The starting design is an antibody Fv against a type II toxin-antitoxin system RelE/ParE family toxin from Bacteroidota. It sits with CDR-H1 and CDR-H2 along a target strand and the residues flanking it, while CDR-H3, CDR-L1 and CDR-L3 gather around a group of arginines.

Target: MEIIYKKRFLKDLKSIPAKAQLAIKSVLDSLRNSDSLETANVDYLKMEGQRPGGNYYRIRIGQYRMGIEYVHPDLVVIMVAVRGGFYNAFPPK

Starting design: VH: EVQLVQSGAEVKKPGESLKISCKGSGYTFTDYYIGWVRQMPGKGLEWMGMILPGSSYIYYSEKFKVQVTISADKSISTAYLQWSSLKASDTAMYYCARITIGGSDTYDYWGQGTLVTVSS VL: DIVMTQTPLSLSVTPGQPASISCRSSQSLVTEDGESTLHWYLQKPGQSPQLLIYEVSKRASGVPDRFSGSGSGTDFTLKISRVEAEDVGVYYCMQDLERPFTFGQGTKVEIK

This is the structural model for those sequences.
Amino acid sequence: MEIIYKKRFLKDLKSIPAKAQLAIKSVLDSLRNSDSLETANVDYLKMEGQRPGGNYYRIRIGQYRMGIEYVHPDLVVIMVAVRGGFYNAFPPK
Amino acid sequence: EVQLVQSGAEVKKPGESLKISCKGSGYTFTDYYIGWVRQMPGKGLEWMGMILPGSSYIYYSEKFKVQVTISADKSISTAYLQWSSLKASDTAMYYCARITIGGSDTYDYWGQGTLVTVSS
Amino acid sequence: DIVMTQTPLSLSVTPGQPASISCRSSQSLVTEDGESTLHWYLQKPGQSPQLLIYEVSKRASGVPDRFSGSGSGTDFTLKISRVEAEDVGVYYCMQDLERPFTFGQGTKVEIK
Repeated sequence: MEIIYKKRFLKDLKSIPAKAQLAIKSVLDSLRNSDSLETANVDYLKMEGQRPGGNYYRIRIGQYRMGIEYVHPDLVVIMVAVRGGFYNAFPPK
Repeated sequence: EVQLVQSGAEVKKPGESLKISCKGSGYTFTDYYIGWVRQMPGKGLEWMGMILPGSSYIYYSEKFKVQVTISADKSISTAYLQWSSLKASDTAMYYCARITIGGSDTYDYWGQGTLVTVSS
Repeated sequence: DIVMTQTPLSLSVTPGQPASISCRSSQSLVTEDGESTLHWYLQKPGQSPQLLIYEVSKRASGVPDRFSGSGSGTDFTLKISRVEAEDVGVYYCMQDLERPFTFGQGTKVEIK
């Protein structure tokens, strides 16, 4: 899959410890090398509480959550944060 | 309303295969993880693993990774737990449960349990 | 794997008296931003487990306010301010910080 990165995600990465950045990179590699989110073998889940027809998902990476928008074959990485901060900010309104 | 309905109790002999089921209703089956939890007679709860139906993602606890197979059939909203060769030590109650999404991965809806008895 | 250790393993309580259950984890369950990943389940006799307390101190829907949770780091406590007959069962703590998810060994609460 081709992955599009939002500016927010790139900014979020700068504040994340190097070990966690490696784990996030590994997940991004799995997504790139797969035909779909469903076949990427990543710990994803569709977000609750979004509008009907919403396409927001989160990927669990240790204590971090990576927020994505996914409409096959397009995947957009929106943000990454630790668990509590993530659910306060995602999905976007 | 969300419901998880498990298949009935099983009495088996060592070496036999078994596949027990957990049917979800009242929600979008492919949107939620289903986990499996073992409870041996007189013992506590043990998390075995989980599946997101319709995805390739299946997580096994290392203890159970070679002992069981977790699967799902999204067309009938059903998750499965399967043994290729039962042992007497597999005698237990088995629960399926749905993971609540929010900030925490907690189990908010549980099946009624399937008692599996393996004896010669 | 994160090991969860409960004490006591069994508790006999006179109706109307308080009860306290301790849960200790082999490593901190607090995320970097202060979120807590410790939950409590109750399994009443002959029933499936049910979520009681999530994220240390938050009561699940329909749980009476006589149940409260507290703690941080590696030490957590479930309290029942006034034990009632319907509170009989086995209480489990569980962590979801890391996979595999792990439960404590359980604390059996009985009425004497």

The structures, and the effect of every substitution, come from prediction and have not been measured. Numbering is sequential along each chain. Binder residues carry VH or VL, and unprefixed residues belong to the target.

At the outset, VH Y32 hydrogen-bonds to E48, VH L52 rests on Y44 and L45, and VH D105 forms salt bridges with R58 and R60. VL R99 pairs with D43 and VL D96 with R83, while CDR-L1 reaches Q63, Y64 and the stretch from V82 to G85.

## VH L52N

For the VH L52N mutant, predicted affinity falls sharply relative to the starting design. The CDR-H2 leucine lies against Y44 and L45, and losing that nonpolar contact may be the cost. The mutant cannot be placed reliably on the target, however, so what the asparagine does is unknown.

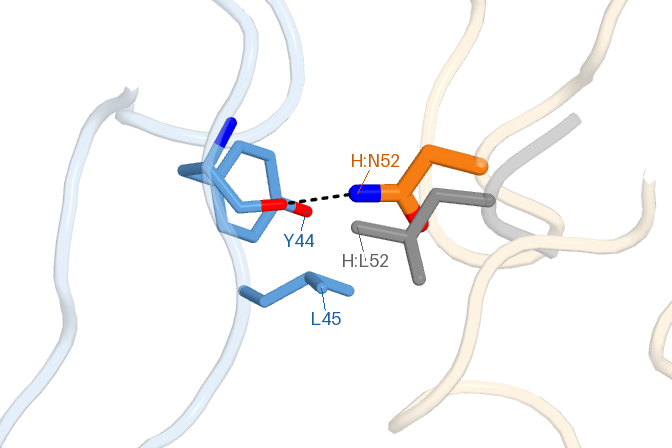
VH L52N beside Y44 and L45, with the old side chain gray, the new one orange and target residues blue. Only one of the repeated predictions is pictured each time, with dashes for its possible hydrogen bonds; some don't hold up in repeat predictions, and the text doesn't count them.

## VH D105E

VH D105E leaves modelled affinity about unchanged. Glutamate makes the same salt bridges from CDR-H3 to R58 and R60, suggesting that these flexible arginines accommodate either length of acid. The baseline keeps aspartate.

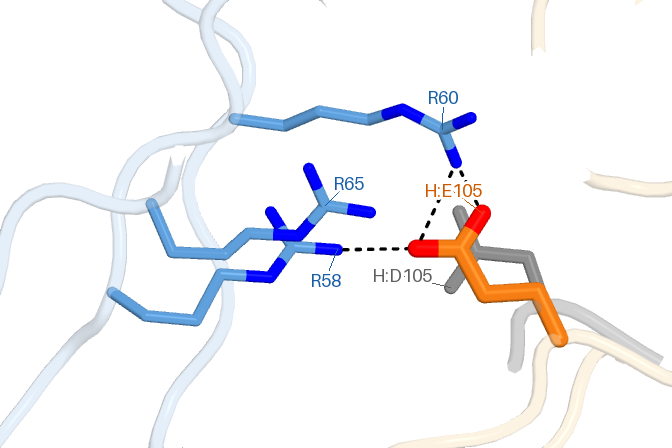
VH D105E with R58, R60 and R65.

## VH G103R

Consider VH G103R: expected affinity is raised. The backbone hydrogen bond from this CDR-H3 position to R83 survives, and the new side chain lies against Y87 and hydrogen-bonds to N88. The gain probably comes from engaging a surface that glycine cannot reach. This becomes the baseline.

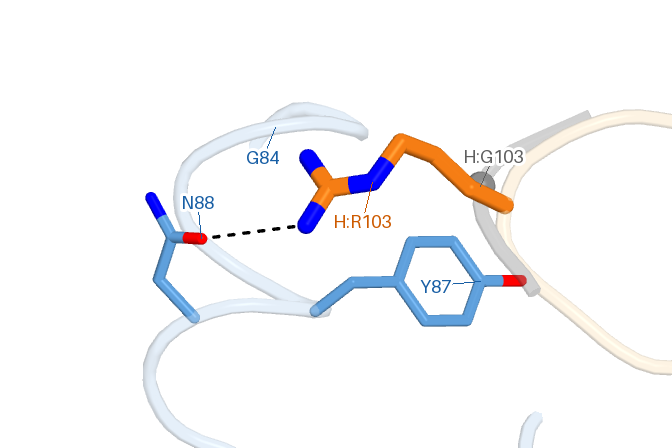
VH G103R with G84, Y87 and N88.

## VL R99E

With VL R99E, computed affinity drops steeply. The CDR-L3 arginine pairs with D43 while resting against the like-charged R60. Glutamate bridges to R60 instead, but the D43 pairing goes, as does the backbone hydrogen bond from VL D96 to R60. Those interactions seem to be worth more than relief from the repulsion.

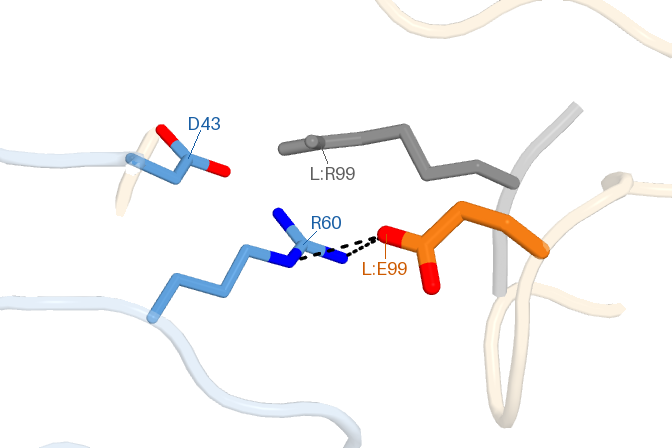
VL R99E with D43 and R60.

## VH D105W

VH D105W greatly lowers predicted affinity. In the current baseline the aspartate forms a salt bridge with R60, whereas tryptophan only leans on D43 and R60. Since glutamate is tolerated, the missing charge is a likely cause, although bulk may contribute.

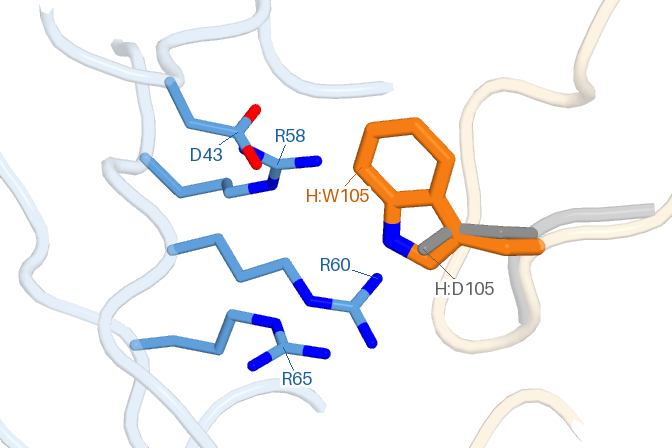
VH D105W among D43, R58, R60 and R65.

## VH G102F

Take VH G102F: modelled affinity is lowered. The glycine's backbone hydrogen bond to Y87 gives way to a glancing contact. VH I101 also comes off E48, and VL E35 off G84, so the ring may disturb how CDR-H3 and its neighbours settle.

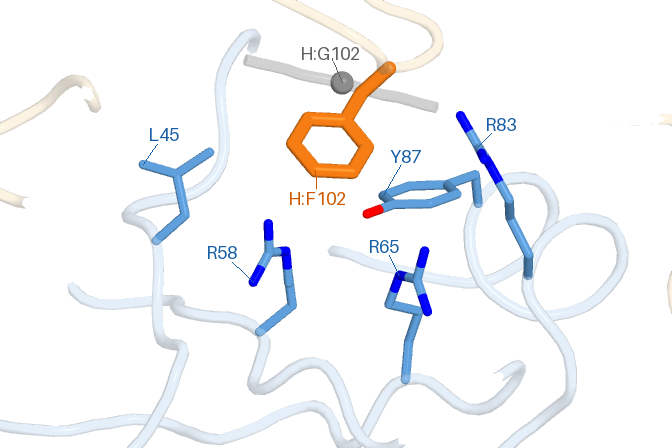
VH G102F with L45, R58, R65, R83 and Y87.

## VH R103I

For VH R103I, expected affinity falls far below the baseline. Arginine engages R83 through its backbone and also reaches Y87 and N88, but isoleucine merely grazes R83. VH S55 loses contact with E38 too. A branched, nonpolar side chain appears poorly suited to this partly polar patch.

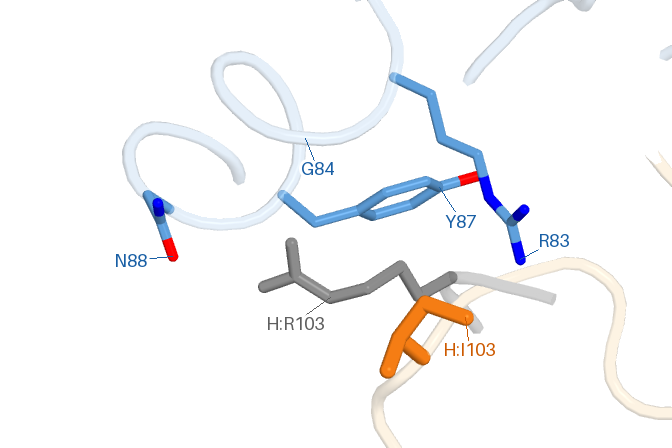
VH R103I with R83, G84, Y87 and N88.

## VH Y57R

VH Y57R cuts computed affinity severely. The CDR-H2 tyrosine covers V42 and D43, while arginine shifts to N41 and hydrogen-bonds there. VH Y59 picks up contact with D43, but VH Y33 loses its bond to the Y44 backbone and VH S56 leaves T39. The flat ring probably helps seat this whole edge.

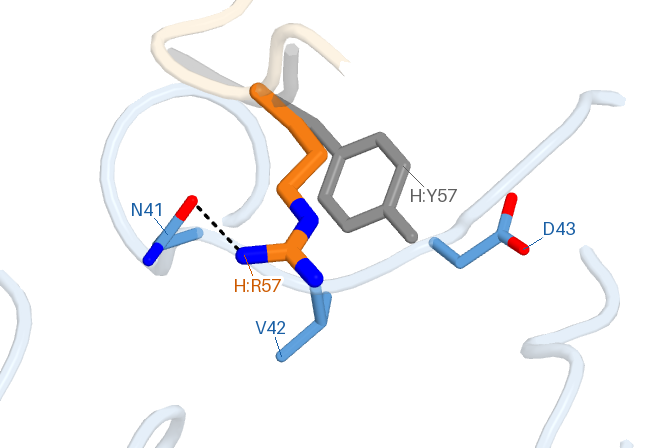
VH Y57R beside N41, V42 and D43.

## VH I101N

Consider VH I101N, for which predicted affinity is raised over the baseline. Isoleucine at this CDR-H3 position now touches only E48, whereas asparagine contacts both L45 and E48. An amide may sit more comfortably beside the acid, though this modest change in contacts does not settle the reason. The substitution is carried forward with VH G103R.

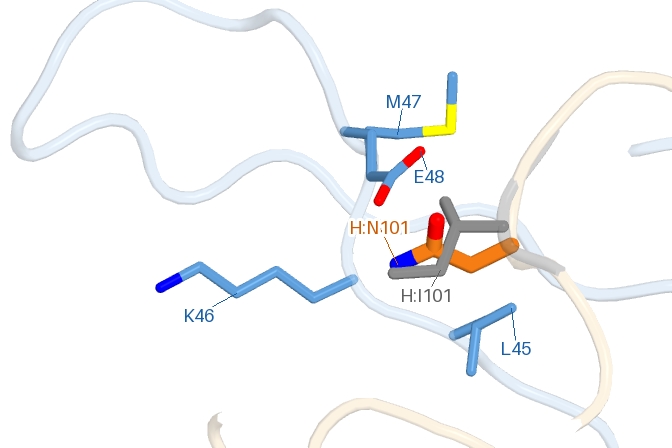
VH I101N along L45, K46, M47 and E48.

## VH L52N on the current baseline

For VH L52N in this background, modelled affinity rises, and the substitution is kept. Leucine here touches Y44 alone, and asparagine replaces that contact with a hydrogen bond to the Y44 backbone. VH Y33 switches its own bond from that backbone to R58, VH R103 gains one to the G84 backbone, and VH S56 loses its bonds to E38.

The same substitution fares very badly in the starting design. Only VH G103R + I101N separate the two backgrounds, so the altered CDR-H3 may hold the Fv where asparagine can find its partner. Whether that takes one or both is unresolved.

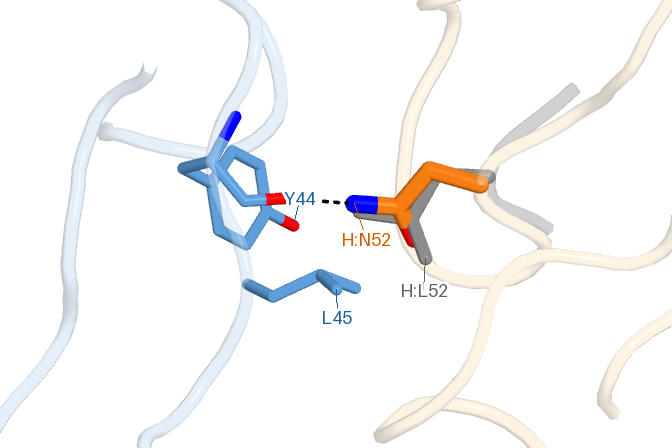
VH L52N with Y44 and L45.

## VH Y32S

VH Y32S lowers expected affinity by a wide margin. The CDR-H1 tyrosine lies against E48 and hydrogen-bonds to it, while serine, apparently too short, just brushes L45. New contacts from VL T37 to R83 and from VL L97 to Q63 do not compensate.

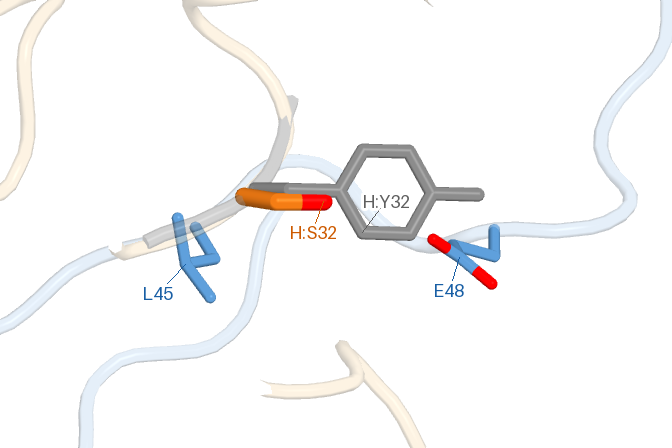
VH Y32S with L45 and E48.

## VL E32L

Take VL E32L: computed affinity is raised. This CDR-L1 position keeps its backbone hydrogen bond to Q63 and trades a hydrogen bond to Y64 for packing against Q63, Y64 and V82. The aromatic ring and the valine plausibly favor a nonpolar neighbour over a carboxylate. Leucine joins the baseline.

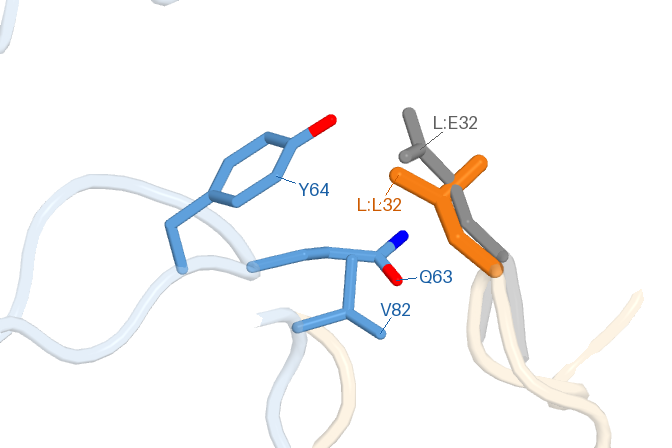
VL E32L with Q63, Y64 and V82.

## VL D33I

With VL D33I, predicted affinity falls heavily. Aspartate contacts V82 and G84 and hydrogen-bonds to the backbone of G84 and G85, in a helical segment. Isoleucine cannot make those bonds and retains only the G84 contact. Next door, VL L32 loses its hold on Q63 and Y64, suggesting that the aspartate anchors the loop. A new contact between VH D31 and K46 does not offset this.

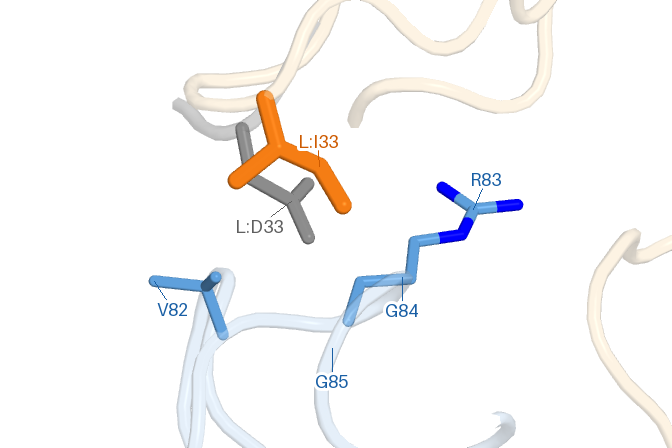
VL D33I beside V82, R83, G84 and G85.

## VH Y32F

VH Y32F keeps modelled affinity about level. Phenylalanine loses the hydrogen bond to E48 but still rests against it. Set beside the serine result, this suggests that the ring matters much more than the hydroxyl. Tyrosine stays in the baseline.

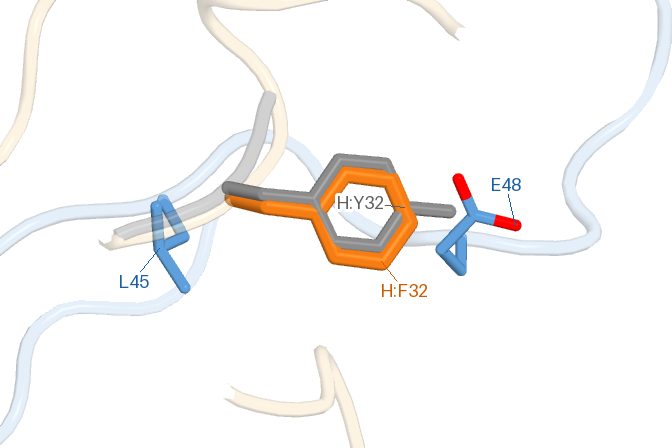
VH Y32F with L45 and E48.

## VH N52F

Consider VH N52F: expected affinity is strongly lowered. Phenylalanine covers Y44 and L45 but gives up the bond to the Y44 backbone. VH Y33 returns from R58 to that backbone, and VH Y32 loses its packing on E48. Although VH S104 and VL D96 regain hydrogen bonds to R83 and R60 respectively, the arrangement around the small amide seems preferable in this background.

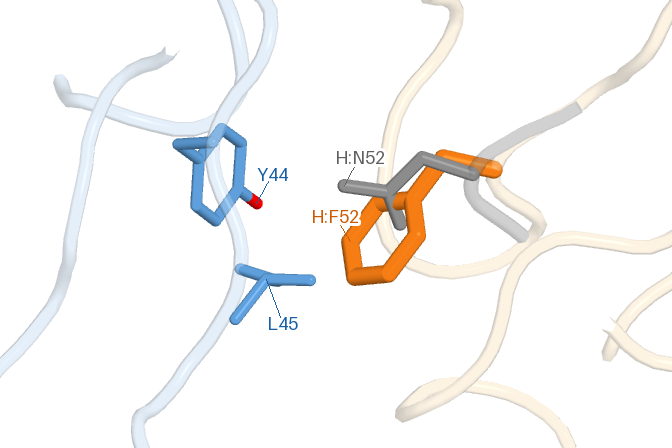
VH N52F with Y44 and L45.

## VH R103D

For VH R103D, computed affinity falls. Aspartate keeps the backbone bond to R83 and the Y87 contact, and adds a salt bridge to R83, which VL T31 now touches as well. It loses the hydrogen bonds to N88 and the G84 backbone, so arginine's reach may outweigh charge pairing. The retained contacts could explain why the penalty is milder than with isoleucine.

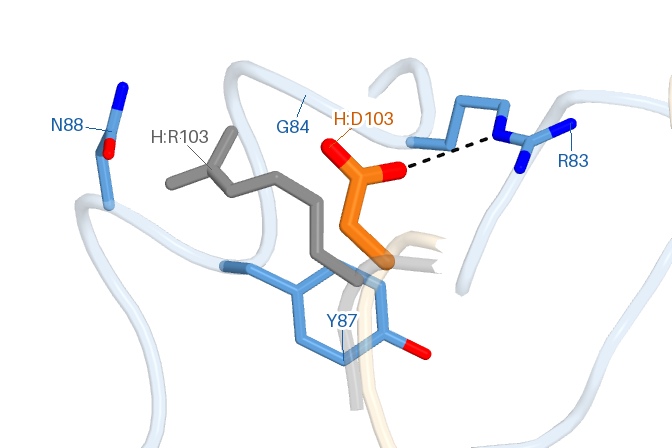
VH R103D with R83, G84, Y87 and N88.

## What the target asks of a binder

The best design is VH L52N + VH I101N + VH G103R + VL E32L. Its interface is confidently modelled, and its predicted affinity is far above that of the start.

Final design: VH: EVQLVQSGAEVKKPGESLKISCKGSGYTFTDYYIGWVRQMPGKGLEWMGMINPGSSYIYYSEKFKVQVTISADKSISTAYLQWSSLKASDTAMYYCARITNGRSDTYDYWGQGTLVTVSS VL: DIVMTQTPLSLSVTPGQPASISCRSSQSLVTLDGESTLHWYLQKPGQSPQLLIYEVSKRASGVPDRFSGSGSGTDFTLKISRVEAEDVGVYYCMQDLERPFTFGQGTKVEIK

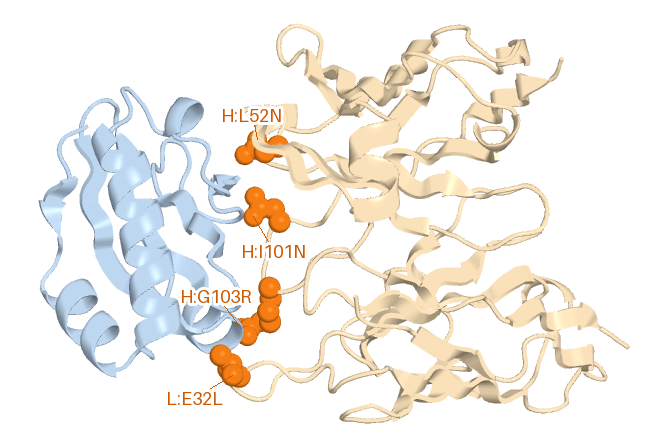
The final complex, with the target pale blue, the binder pale orange and the side chains that differ from the start as orange spheres.

Along the target stretch from N41 to E48, the predictions favor aromatic rings at VH 32 and VH 57 and small amides at VH 101 and VH 52, the latter only once CDR-H3 has been altered. Around D43 and R60, they favor an acid of either length at VH 105 and arginine at VL 99. Against the segment from R83 to N88, they prefer glycine at VH 102, a long hydrogen-bonding arginine at VH 103 and aspartate at VL 33 to engage the backbone. Beside it, leucine at VL 32 suits Y64 and V82.

They disfavor large rings at VH 52, VH 102 and VH 105, isoleucine at VH 103 or VL 33, and removal of the ring at VH 32 or VH 57. They also argue against placing acids simply because target arginines are near: at VL 99 and VH 103, the new salt bridge displaces other contacts and predicted affinity falls.